User: The target is Mediator of RNA polymerase II transcription subunit 31, from Piroplasmida.

Target sequence: MDDCAAVSAETDNVKTSAMIDAEHNDQMRFEAELEFVQCLGNPHYLHFLATRGYFEDRRFRAYISYLQYFRLPQYIQYVKYPYCIRILELLLDDSFVQSLSNQMAIDAIEHQLMAHWICFKHERH

Starting minibinder: QEDFADFTLLDIYAMAFEFMENSKDAAIFKGFVAVARRYLESGSVNDRALAEVIEKMIERLEKKQ

This is the structural model for those sequences.
């Protein structure tokens, strides 16, 4: 009887190979997107993306808009560095994005990160 | 949701690899690559082009620029 119920549940509740693959792809995508958002905290990577024209690509801009879901309360907790969330938000601002091609703006961002890192470590100790 | 993110996993990893090829700052991708390595080793990466990019990124990190 339990075996018959399990077979019946198998048709409704058992995961097919395609469903298992879809779940793995969703989880891999989430984890990869989380790490990608944290890579955006590197000003040299931002500069690279800008100089290669990625911010002019409509698909990439839509992707950045999609990634804003990490700013929701249930997702923001996974981002290790709050600075990355700030950058993610700023990428919606066309003026900020346009400045990323400018090396002086990149140098300023990098300097601010170094200062924040040093002050943050001292406060924690 | 997936239609909204037309930028594919291959696109994301290819961008990262292109940067790694042109920069000495490859270490920022250690976490990014660690995710990909885990899924590659479990057999969950079915796109051959994506798998090739991931393998190249792993090699780059291990050789160190």
């Amino acid at each position: 009887m339990d075996d018959c119920a399990a077979v019946s549940a198998e048709t409704d509740n058992v995961k097919t190979s395609a469903m298992i693959d879809a779940e793995h792809n969703d989880q891999m995508r989430f984890e990869a997107e989380l790490e990608f958002v944290q890579c955006l905290g590197n000003p040299h990577y931002l500069h690279f993306l800008a100089t290669r024209g990625y911010f002019e690509d409509r698909r990439f801009r839509a992707y950045i808009s999609y990634l804003q879901y990490f700013r929701l309360p249930q997702y923001i907790q996974y981002v290790k560095y709050p600075y990355c969330i700030r950058i993610l938000e700023l990428l919606l601002d066309d003026s900020f994005v346009q400045s990323l091609s400018n090396q002086m703006a990149i140098d300023a961002i990098e300097h601010q990160l170094m200062a924040h890192w040093i002050c943050f470590k001292h406060e924690r100790h | 949701q997936e239609d909204f993110a037309d930028f594919t996993l291959l696109d994301i990893y290819a961008m990262a690899f292109e940067f790694m090829e042109n920069s000495k700052d490859a270490a920022i991708f250690k976490g990014f690559v660690a995710v990909a390595r885990r899924y590659l080793e479990s057999g969950s990466v079915n796109d051959r082009a994506l798998a090739e990019v991931i393998e190249k990124m792993i090699e780059r990190l291990e050789k160190k620029q």

All structures and mutation effects here are computed predictions, not measurements.

I'd welcome your opinion on whether A5I pushes the binder's predicted affinity up or down.

Advisor: Neither direction, the prediction suggests. Binder position 5 lies in a loop, where neither alanine nor isoleucine keeps a steady contact with the target. Elsewhere, binder Y13 picks up target M28 and binder S44 picks up target H24, without evident benefit. The starting sequence remains the working design.

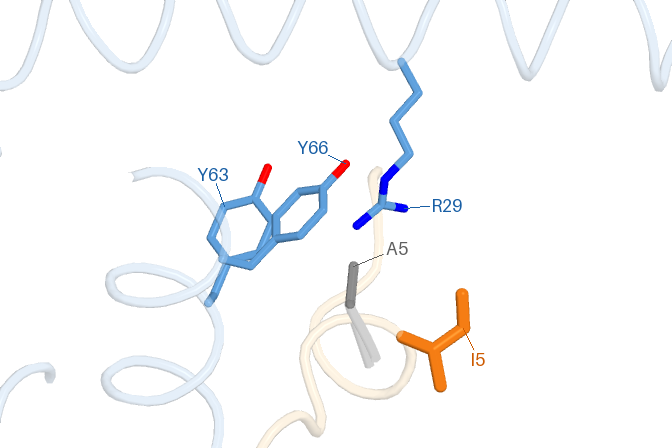
Binder mutation A5I is shown with target R29, Y63 and Y66, with the old side chain gray, the new one orange and target residues blue. These views use one predicted model apiece and draw its polar contacts as dashes; the discussion ignores those that don't recur across predictions.

User: Should I expect A36I to boost binding?

Advisor: No, expect a steep decline. A36, in the binder's second helix, only grazes target M28, and with isoleucine there the binder can no longer be placed reliably on the target. A bulky, branched side chain may not fit where alanine's methyl group sits. The working design keeps A36.

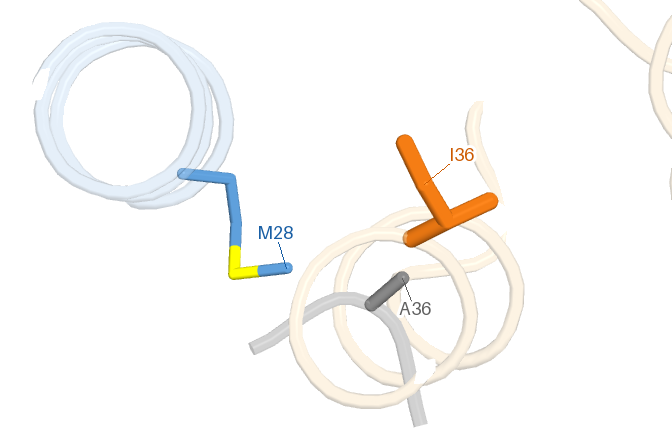
Binder mutation A36I is shown with target M28.

User: Summarise the predicted binding consequence of the Y13E mutant.

Advisor: Greatly reduced binding is predicted. Y13, in the binder's first helix, rests against target A32, whereas the glutamate mutant has no dependable docked arrangement. The likely cost is trading a ring that covers a small nonpolar side chain for a charge that prefers water. Y13 stays.

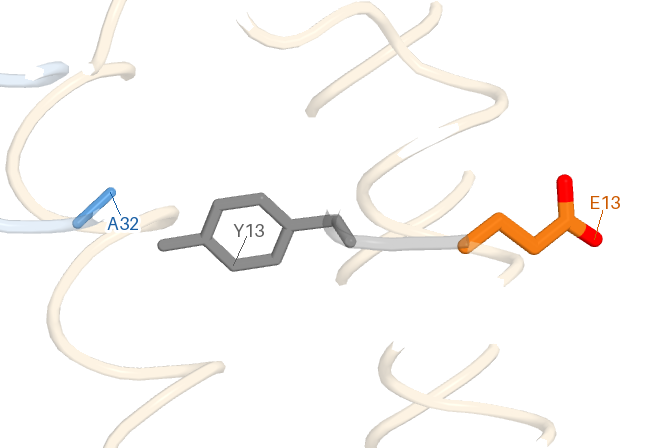
The Y13E mutant is laid onto the earlier design's pose, with target A32 drawn.

User: Does F4P push the modelled affinity up or down?

Advisor: Neither way, by the prediction. F4, in the binder's opening loop, leans on target Y66. Proline keeps that contact and adds a backbone hydrogen bond to target R29, so an aromatic ring seems dispensable here. With no clear gain, the working design retains F4.

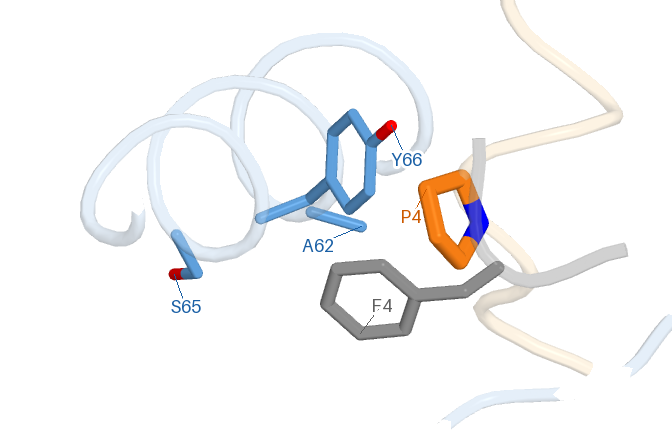
Binder mutation F4P appears with target A62, S65 and Y66.

User: Should I expect tighter binding from E18Q?

Advisor: No, expect little change. E18, in the binder's first helix, lies against target F48, forms a salt bridge with target R52 and hydrogen-bonds to target Y54. Glutamine, similar in shape but neutral, loses only the salt bridge, which suggests that this charge pair adds little. E18 is kept.

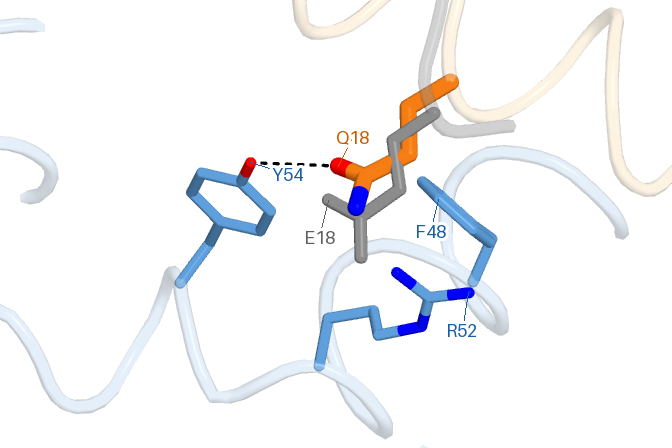
Binder mutation E18Q is shown with target F48, R52 and Y54.

User: Sum up what M15P does to predicted binding.

Advisor: Predicted binding is essentially unaltered. M15, in the binder's first helix, nestles among target F36, Y54 and F60. Proline reaches only Y54 of these, while binder A16 gains a backbone hydrogen bond to target Y45. Proline usually strains a helix, and it sheds packing here, so the tolerance is surprising; the new bond may compensate. The mutation is not carried forward.

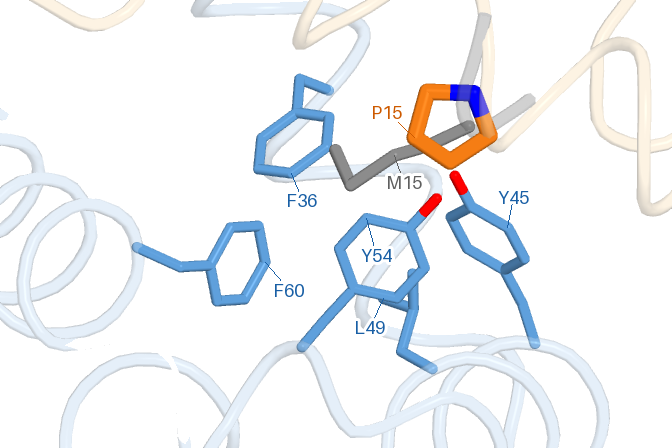
Binder mutation M15P appears with target F36, Y45, L49, Y54 and F60.

User: What is your view on N22D: does predicted affinity go up or down?

Advisor: Neither, as modelled. N22, in the binder's first helix, just brushes target R52. Aspartate forms a salt bridge with that arginine and also meets target F48. The cost of stripping water from both charges may cancel their attraction. As with E18Q, pairing with target R52 seems to matter little, and N22 stays.

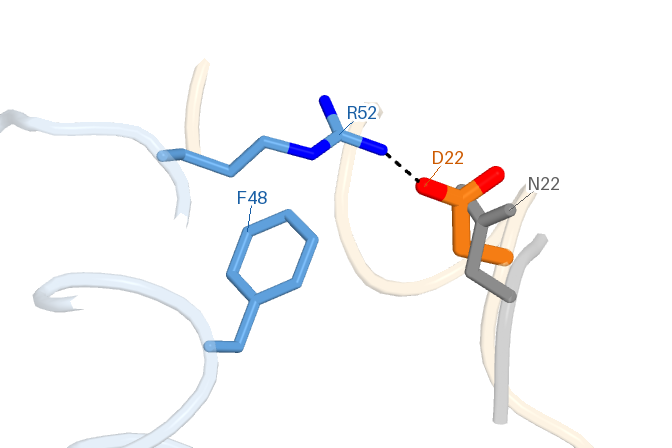
Binder mutation N22D is shown with target F48 and R52.

User: Should I expect Y39I to strengthen binding?

Advisor: No, expect about the same. Y39, in the binder's second helix, lies across target Q27, M28 and E31 and hydrogen-bonds to that glutamate. Isoleucine holds on to target M28 alone. Nearby, binder F32 exchanges target A32 for target C39, and binder V45 loses target M28. The tyrosine's wider reach appears optional, but the working design is unchanged.

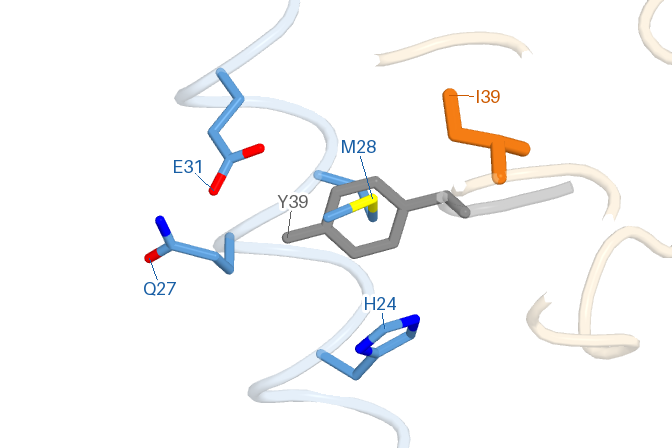
Binder mutation Y39I appears with target H24, Q27, M28 and E31.

User: Summarise the expected effect of I28V on binding.

Advisor: Binding is predicted to be much the same. I28, in the loop between the binder's first two helices, sits against target N42. The shorter valine makes only glancing contact with target C39 and N42. Perhaps packing against a polar asparagine is worth little to begin with. I28 remains.

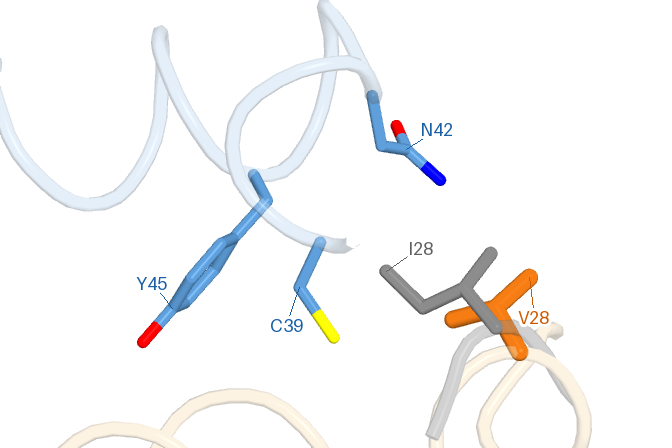
Binder mutation I28V is shown with target C39, N42 and Y45.

User: I'd welcome your opinion on whether F32M moves the computed affinity up or down.

Advisor: Up, according to the prediction. F32, in the binder's second helix, presses against target A32, E35 and F36. Methionine keeps target E35 and F36, gives up A32 and reaches C39. It is still hydrophobic, but its slim, flexible chain may follow this surface better than a rigid ring does. F32M enters the working design.

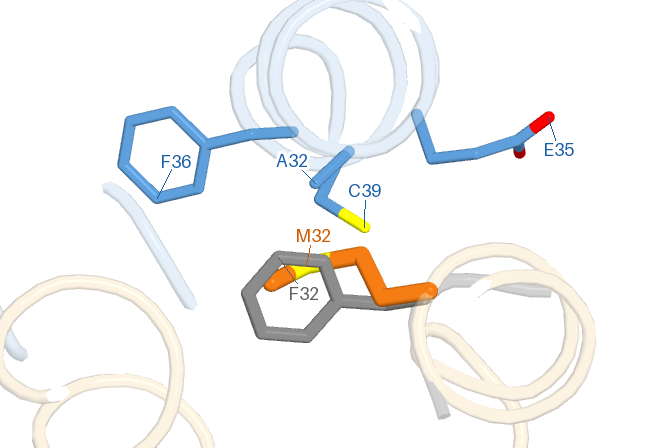
Binder mutation F32M appears with target A32, E35, F36 and C39.

User: Should I expect adding T8K to boost binding?

Advisor: No, expect no real change. T8, in the loop just before the binder's first helix, is in marginal contact with target R29. Lysine finds no lasting partner and probably points into solvent, where its charge has little effect. The working design keeps T8.

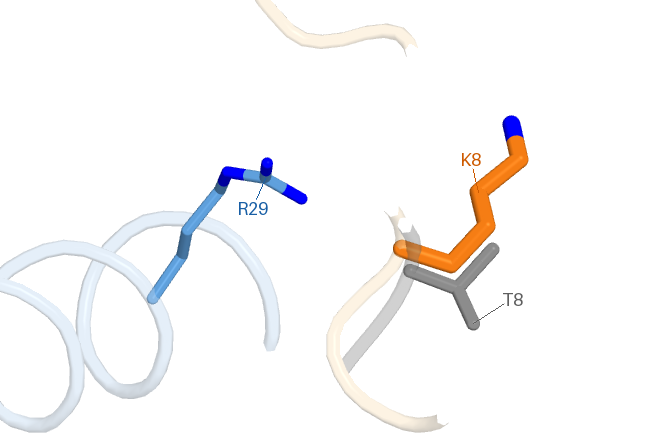
Binder mutation T8K is shown with target R29.

User: Summarise the predicted consequence of E18Q now that the binder carries M32.

Advisor: Predicted binding is again about the same. Glutamine preserves the packing against target F48 and the hydrogen bond to target Y54, and drops the salt bridge to target R52. The negative charge thus looks unnecessary in both backgrounds. E18 stays in place.

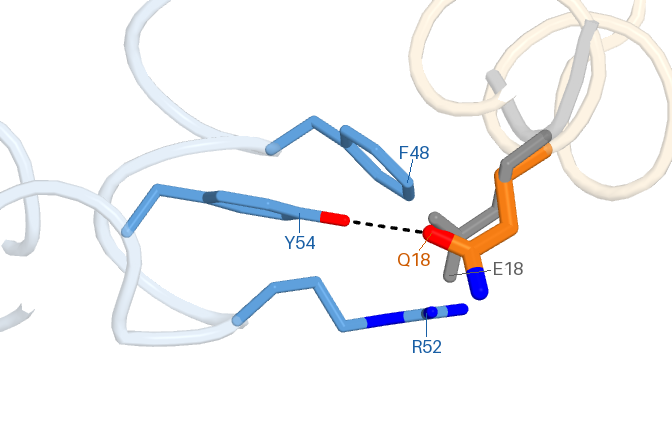
Binder mutation E18Q appears with target F48, R52 and Y54.

User: Would you say I12F pushes predicted affinity up or down?

Advisor: Down, and the predicted drop is large. I12, in the binder's first helix, fits against target F36 and Y63. Phenylalanine touches the same residues, so the contacts alone do not explain the result. One possibility is that the space suits isoleucine's shape and a larger, flat ring crowds it. The working design retains I12.

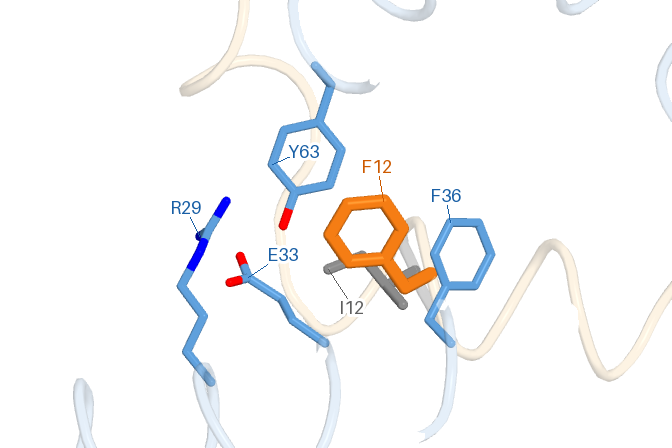
Binder mutation I12F is shown with target R29, E33, F36 and Y63.

User: Should I expect a binding boost from M15L?

Advisor: No, expect it to hold level. Binder M15 contacts target F36, Y54 and F60, and leucine swaps F36 for target L49 while keeping the others. The salt bridge between binder D11 and target R59, seen in the starting design, also returns. Since methionine, leucine and proline all fare similarly, the exact packing at this helix position seems not to be decisive. M15 is kept.

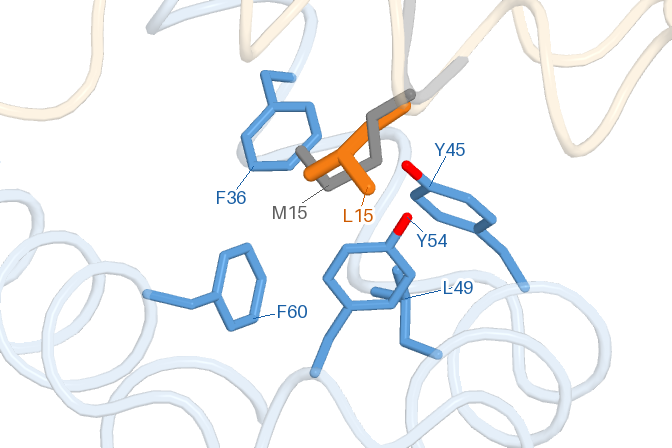
Binder mutation M15L appears with target F36, Y45, L49, Y54 and F60.

User: Briefly, what does the Y39S mutant do to modelled binding?

Advisor: Modelled binding is largely unaltered. Serine still meets target M28 but lacks the tyrosine's contacts with target Q27 and E31, including the hydrogen bond. Meanwhile binder D11 pairs with target R59, and binder S44 settles against target H24. Those shifts may offset the loss, though Y39I also suggests that the ring is not essential. Y39 stays.

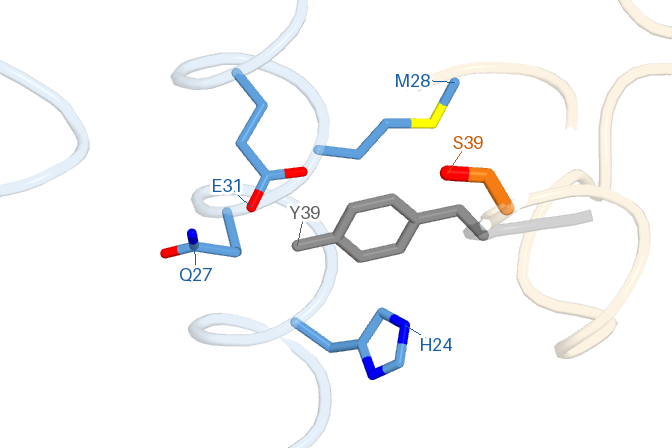
Binder mutation Y39S is shown with target H24, Q27, M28 and E31.

User: I'd welcome your view on whether S44Y sends predicted affinity up or down.

Advisor: Up, as predicted. S44, in the loop after the binder's second helix, has no consistent target contact in the working design. Tyrosine reaches target I20 and H24. Binder Y39 also gains target H24, and binder V45 gains target H24 and N25, while binder M15 loses target F36. The ring plausibly extends the interface along the target helix, covering surface that serine is too small to span. S44Y joins the working design.

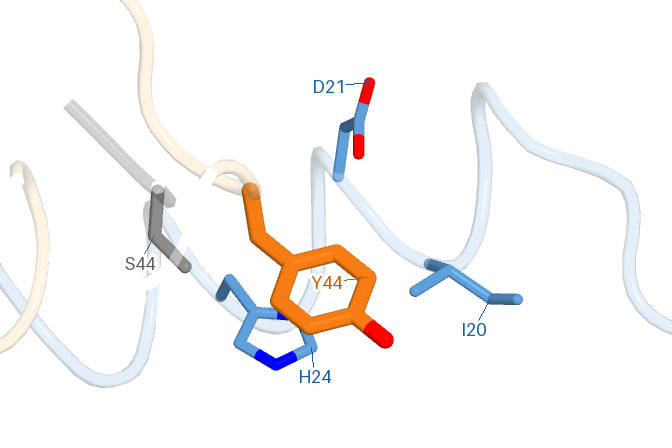
Binder mutation S44Y appears with target I20, D21 and H24.

User: Which design comes out best overall?

Advisor: The one carrying F32M and S44Y. Its predicted binding is far better than that of the starting design, and its interface is modelled with confidence.

Final sequence: QEDFADFTLLDIYAMAFEFMENSKDAAIFKGMVAVARRYLESGYVNDRALAEVIEKMIERLEKKQ

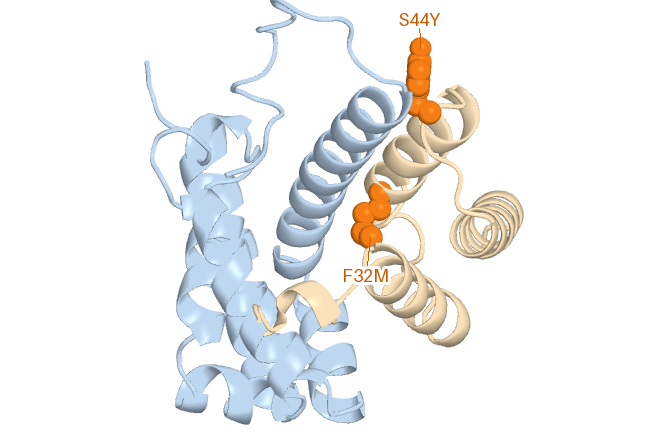
The whole final complex is shown with the target pale blue, the binder pale orange and the side chains changed by F32M and S44Y as orange spheres.

User: What does this target want from a binder?

Advisor: The predictions favor well-fitted nonpolar packing over simple bulk. Around target F36, they prefer isoleucine to phenylalanine at binder position 12, and methionine to phenylalanine at position 32. They also favor tyrosine at binder position 13, over target A32, and a small alanine at position 36, beside target M28. Extra size helps at binder position 44, where tyrosine covers target I20 and H24.

Other contacts support the modelled interface, although no mutant tests them. Binder F7 lies against target R59, F60 and Y63, and binder L9 against target M28 and R29. Binder F19 and F29 both meet target Y45, and binder R38 forms a salt bridge with target E31.

Binder positions 4, 5, 8, 15, 28 and 39 tolerate the replacements tried, and adding or removing a salt bridge to target R52, from binder position 22 or 18, makes little predicted difference. What the predictions advise against is an aromatic ring at binder position 12, a negative charge in place of Y13, and a bulky, branched side chain at position 36.